# Editing a nanobody against a Nitrospinaceae glycosyltransferase

The target is a glycosyltransferase from Nitrospinaceae: MSRTNPKAIIIFARNPVPGEVKTRLQSKWDADTVCRIYEAFLEDARLQLMELENVDCFVSIHSSQGADYFDRFKSCGFNVVEQEGVDLGQRMHQAFAKRFSEGYENVVIIGSDSPTLPIEYLRTALESRSDLVLGPSTDGGYYLIGMSGNVTDVFEGVDWGTDRVLFSTLEKVKECGASLTLLPPWYDVDTPQDLLFLETHLGLMEHAGLKGGKTTKSVIEKLNL

The starting nanobody, numbered sequentially along its chain: QVQLQESGGGLVQPGGSLRLSCAASGSISGRKAVGWYRQAPGKQREPVAISYSSGSTEYAEPVKGRFTISRDNAQNKVYLQMNSLKPEDTAVYYCWLGFRVFDEDSWGQGTQVTVSS

This is the structural model for those sequences.
Amino acid sequence: MSRTNPKAIIIFARNPVPGEVKTRLQSKWDADTVCRIYEAFLEDARLQLMELENVDCFVSIHSSQGADYFDRFKSCGFNVVEQEGVDLGQRMHQAFAKRFSEGYENVVIIGSDSPTLPIEYLRTALESRSDLVLGPSTDGGYYLIGMSGNVTDVFEGVDWGTDRVLFSTLEKVKECGASLTLLPPWYDVDTPQDLLFLETHLGLMEHAGLKGGKTTKSVIEKLNL
Amino acid sequence: QVQLQESGGGLVQPGGSLRLSCAASGSISGRKAVGWYRQAPGKQREPVAISYSSGSTEYAEPVKGRFTISRDNAQNKVYLQMNSLKPEDTAVYYCWLGFRVFDEDSWGQGTQVTVSS
């Protein structure tokens, strides 16, 4: 695929298969219901990214075997690609390196678990001139990482499942001397309690006239939270 | 990448007990969520018990009061004590660790538990 715009944004996603996505929610809801919730997150992310200007959109799939779900992304002009690497750090590094080799000036990776994420955070990340952009998540990781110009490798040696992800990243930023744009903290939705918060937050957003999360709101309204 | 190895599965009569163990190749002390999932023949994989770093636990409804999850942070192990076992508990049981970035996770290879009358 040839590059059309100077900037790239990449959603890291999983193939939405019941029993293989958002499985912590399965303590309360069956696997088919949980899968529909995840599909709603993906749909809202797709719609949000389609509002961005001057950016090529990618969805990078982990465990993509047998996946036709992302044809809906492809039909909207998204580049559908597969994550490559033995761990999350290598997969992110490869994603940045590949996009920079294709001539992109700014590259942003986001997760698929923050359906309320303000679009302005994405715009700020895509417009940053810093070596690195971070969107810290409230659970001690990050929901967004972006780079400009070239890869700033902050991934080696990070233990992705710990409360030291941001600390380890900070240490590597200092070692590199990299400039940093820091976005506001935001929450990911992983647990049943997170889903309860999400329902209320979406209701407040609608009352306030804010856009986003409409597919997610429709799906979770049918649940008896 | 943290590797997980389960042990302690086997054949047991209804009403019996088993203790599953999961050895992690790396630290579990700072992990937000560790746990056990299971997959019965012809069914989807489902959570059984999850231990959060906050100290809270969650159990699937069918196992509440019968199963207990625990962790040994010093030895990097996660346990599942299964009491009052029923034929419906027959499944492959998987150790699981959740990641803090982009909802990644790690799975063990699984250990078979068979409860037969």

All structures and binding outcomes here are computed predictions, not laboratory measurements.

## 1. V101Y

V101Y, in the nanobody's CDR3, made a far poorer predicted binder. The valine had nestled against target L88, Y142, W160 and V165. With tyrosine there was no reliable binding mode, perhaps because the site has little room for a large ring.

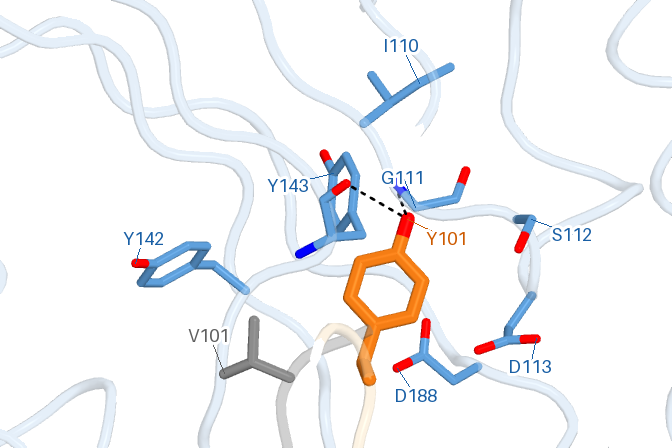
V101Y near target D113, Y142 and Y143, with the old side chain gray, the new one orange and target residues blue. In every panel, a dashed line is a polar contact in that particular model; the text follows the consensus of the predictions, so the two can differ.

## 2. F102Y

F102Y was predicted to destabilize the complex severely. This CDR3 phenylalanine sat in a largely hydrophobic pocket formed by target F12, M92, I109, I110, G111, Y142 and Y143. The variant could not be placed with confidence, suggesting that the added hydroxyl is costly to bury.

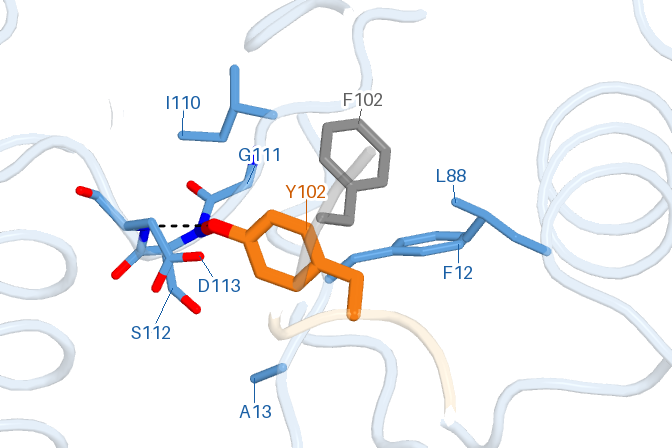
F102Y beside target F12, I110 and G111.

## 3. D105E

D105E, also in CDR3, was expected to enhance affinity and became the current lead. Both acids formed a salt bridge with target R14. Glutamate's longer reach may make that pairing easier, though the contacts do not establish why it helped.

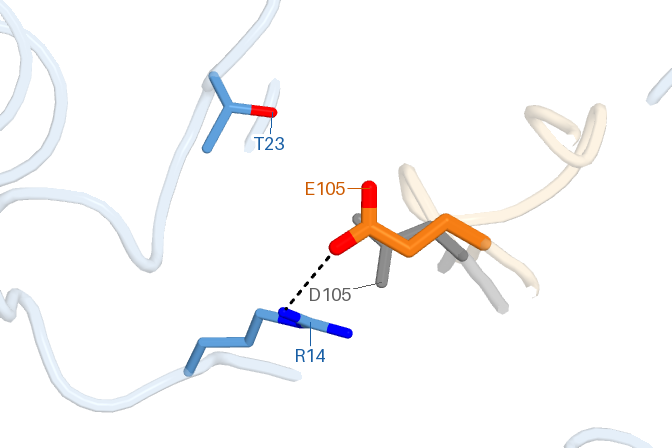
D105E with target R14 and T23.

## 4. G98L/R100Y

Predicted binding diminished with the CDR3 edits G98L/R100Y. Leucine added contact with target R24. Tyrosine lay against much the same target loops as arginine, but lost its hydrogen bonds to the backbone of D139 and T162. Those bonds may matter more than extra packing, although neither edit was tested alone.

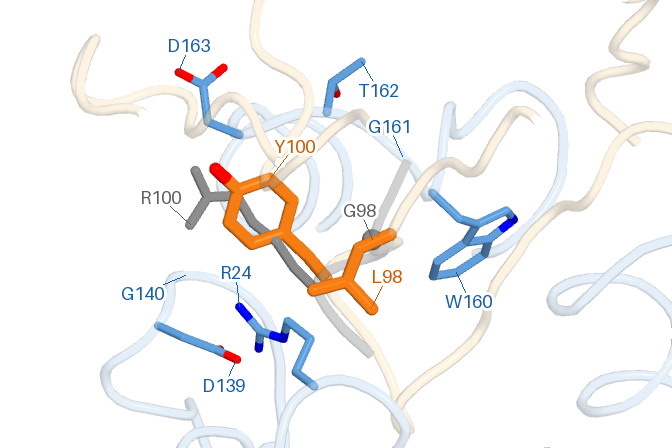
G98L/R100Y among target R24, D139, W160 and T162.

## 5. W96Y/E104V

Another CDR3 pair, W96Y/E104V, was expected to reduce affinity. Tyrosine stayed against target R24 and added a hydrogen bond to it. Valine still touched target L88 but could not replace glutamate's salt bridge with R91. The binder's E105 also lost its bridge to target R14, so weaker charge pairing is a plausible cause.

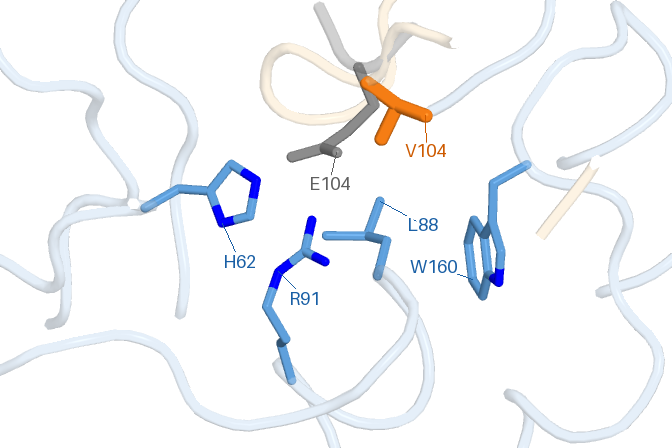
E104V near target H62, L88 and R91.

## 6. V101L/E104F

V101L/E104F was a much poorer predicted binder than the current lead. It enlarged the side chain facing target L88, Y142 and W160 while removing the acid paired with R91. No dependable pose emerged, and either edit could be responsible.

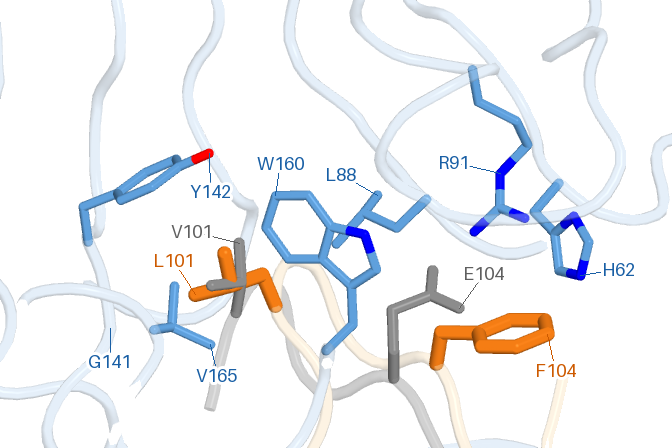
V101L/E104F around target L88, R91, Y142 and W160.

## 7. V101L/D103L

V101L/D103L was predicted to diminish binding sharply. The binder's D103, in CDR3, had formed salt bridges with target K22 and R24 while lying close to the acidic D113 and D190. Leucine may suit such charged surroundings badly, but the pose was uncertain and V101L could also explain the loss.

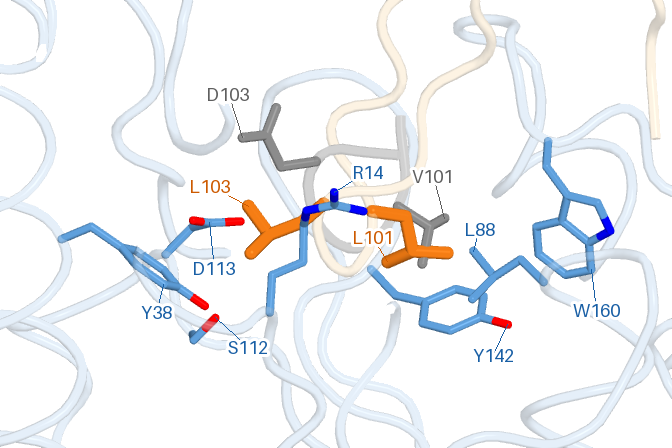
V101L/D103L near target L88, D113, Y142 and W160.

## 8. F102Y

On the lead carrying D105E, F102Y was again predicted to destabilize the complex greatly. Phenylalanine had still been lodged among target F12, M92 and I109, and tyrosine again left the binding mode unresolved. The repeat supports a preference for a nonpolar ring.

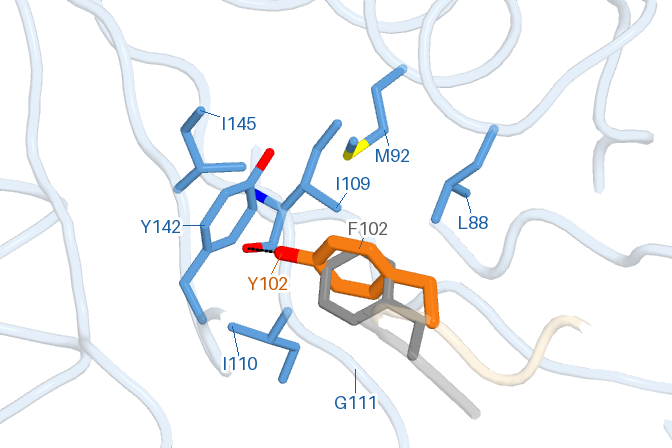
F102Y beside target M92, I109, I110 and G111.

## 9. I50N/E104N

A large drop in affinity was expected for I50N/E104N. In CDR2, isoleucine had rested against target R24, which asparagine only grazed. The binder's N104 kept contact with target L88, but offered R91 a neutral hydrogen bond in place of a salt bridge. Both changes may have loosened the interface, and binder D103 also lost its bridge to target R24.

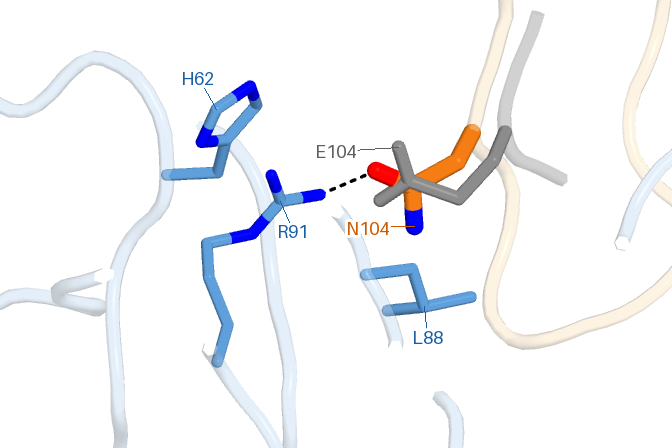
E104N with target H62, L88 and R91.

## 10. R100Q/F102L

R100Q/F102L produced a far poorer predicted binder. Glutamine touched only target D139, giving up arginine's hydrogen bonds and its packing along G140, T162 and D163. Leucine reached target F12, L88 and M92 but missed I109, I110, G111 and Y143. Hydrophobicity without the ring's size may be insufficient, though the edits' effects cannot be separated.

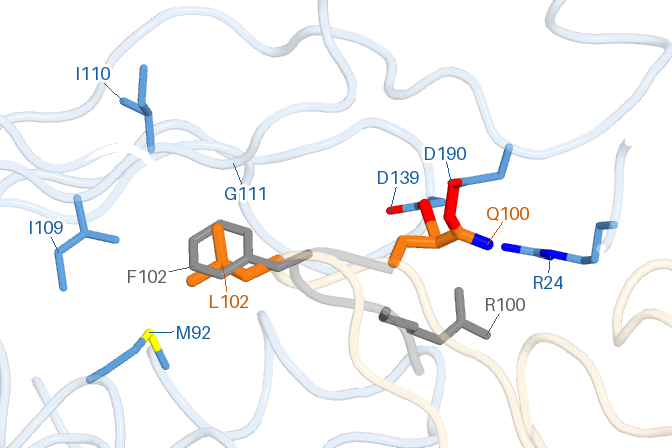
R100Q/F102L near target M92, I109, G111 and D139.

## 11. V101F/F102D

With V101F/F102D, the complex was predicted to be heavily destabilized. A bulky ring replaced the valine beside target W160, and an acid replaced the phenylalanine in the hydrophobic pocket. No trustworthy pose was found. Burying a charge is usually expensive, and the extra bulk may have added to the cost.

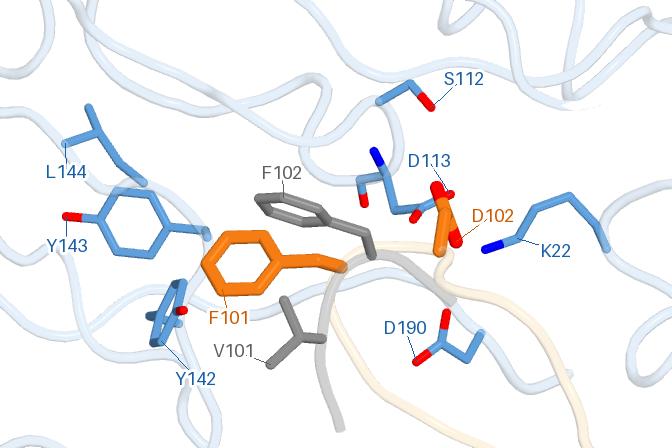
V101F/F102D laid onto the earlier design's pose, near target D113, Y142 and Y143.

## 12. R31I/E58D

R31I/E58D was predicted to boost binding, and both edits joined the current lead. In CDR1, isoleucine kept contact with target G161 but gave up arginine's salt bridge to D159 and its contact with T162. In CDR2, the shorter aspartate preserved a hydrogen bond to target S27 while no longer touching P192. Binder F102 regained contact with target Y142, but these shifts do not clearly explain the gain.

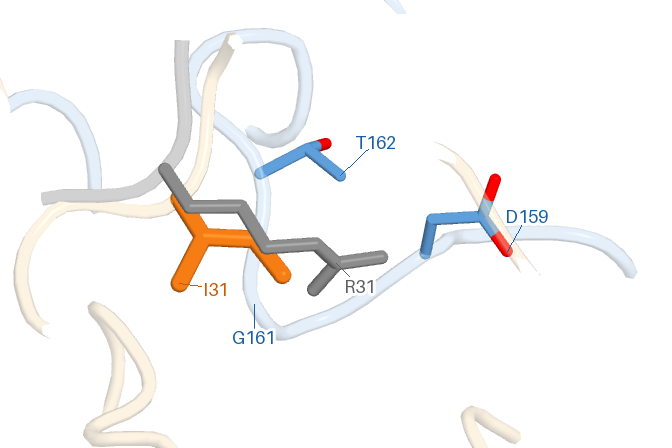
R31I beside target D159, G161 and T162.

## 13. F99Y/F102Y

The CDR3 pair F99Y/F102Y was expected to reduce affinity substantially. The binder's Y99 lay against target W160 and G161, as phenylalanine had. Its Y102 entered the pocket this time, hydrogen bonding to the backbone of target I109 but losing Y142. Since F102Y had fared badly alone, it is the likelier cause; that bond may not repay the cost of burying a hydroxyl.

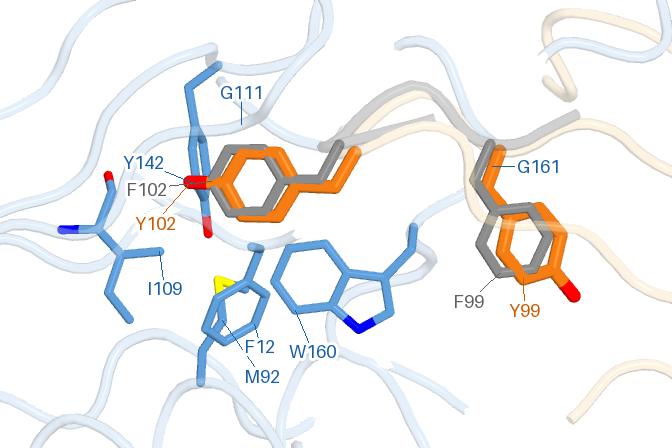
F99Y/F102Y among target F12, I109, W160 and G161.

## 14. V101F/E104W

Predicted binding diminished steeply with V101F/E104W. Phenylalanine kept valine's contacts with target L88, G141, Y142 and W160 and also reached V165, so a ring could be modelled here, though perhaps with strain. Tryptophan touched target L88 but surrendered the R91 salt bridge, a loss the added packing may not have offset.

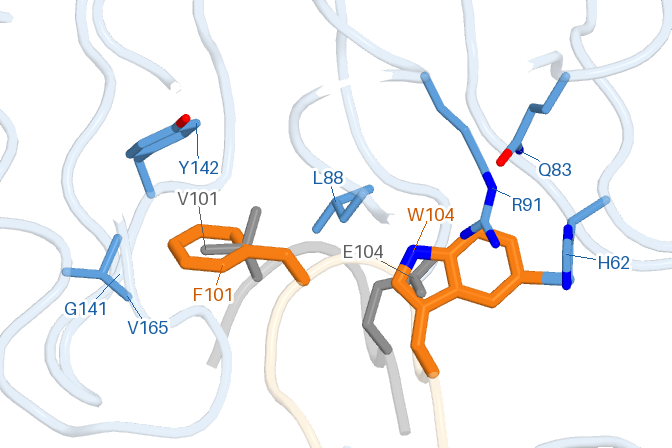
V101F/E104W around target L88, R91, Y142 and V165.

## 15. I31H/F102D

I31H/F102D was a far poorer predicted binder, with no convincing pose. The isoleucine had touched only target G161, whereas the phenylalanine had filled the pocket. A buried aspartate is the more probable problem, although histidine's effect was not isolated.

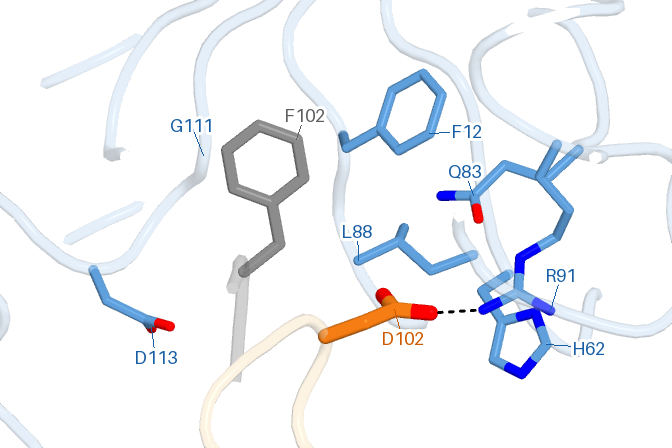
F102D near target F12, L88 and G111.

## 16. I31V/D103G

I31V/D103G was predicted to stabilize the complex and became the current lead. Valine retained the contact with target G161. Glycine gave up aspartate's salt bridges to target K22 and R24 and a backbone hydrogen bond to R14. It also removed a negative charge from beside target D113 and D190, and its backbone hydrogen bonded to D113. Relieved repulsion could explain the gain, but I31V may have contributed.

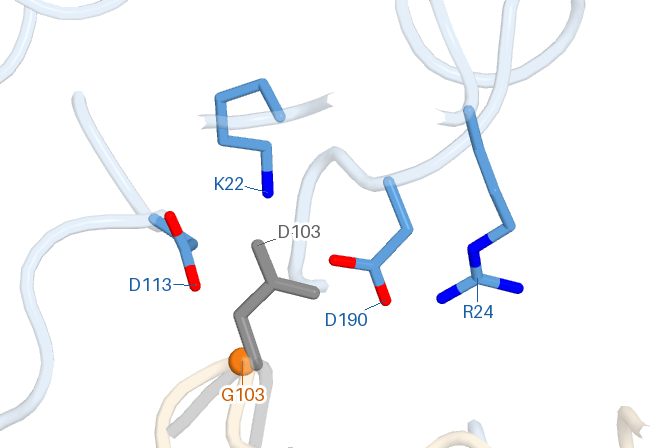
D103G among target K22, R24, D113 and D190.

## What this target wants

The best design overall carried R31V/E58D/D103G/D105E. It was a far better predicted binder than the start, with a confidently modelled interface.

Its sequence: QVQLQESGGGLVQPGGSLRLSCAASGSISGVKAVGWYRQAPGKQREPVAISYSSGSTDYAEPVKGRFTISRDNAQNKVYLQMNSLKPEDTAVYYCWLGFRVFGEESWGQGTQVTVSS

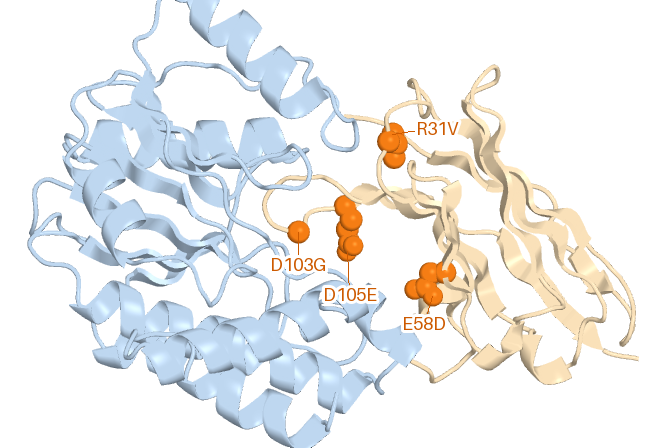
The final complex, with the target pale blue, the binder pale orange and side chains that differ from the start as orange spheres.

The predictions favor an interface centered on CDR3. Binder position 102 wants phenylalanine for the pocket around target F12, M92 and I109; every candidate with tyrosine, leucine or aspartate there fared much worse. At 101, compact valine suits target L88, Y142 and W160, and larger residues are best avoided, though only tyrosine was tested alone.

Around that core, the predictions favor arginine at 100 for hydrogen bonds to the target backbone, and glutamates at 104 and 105 for target R91 and R14. Binder I50 and W96, both against target R24, also appear worth keeping. The evidence for these positions, except 105, comes from paired edits.

Not every salt bridge appears necessary. Predicted binding improved in candidates with a small hydrophobic residue at 31, aspartate at 58 and glycine at 103, again without any being isolated. Overall, the predictions favor keeping the pocket residue nonpolar and placing acids by the target's R14 and R91, away from its D113 and D190.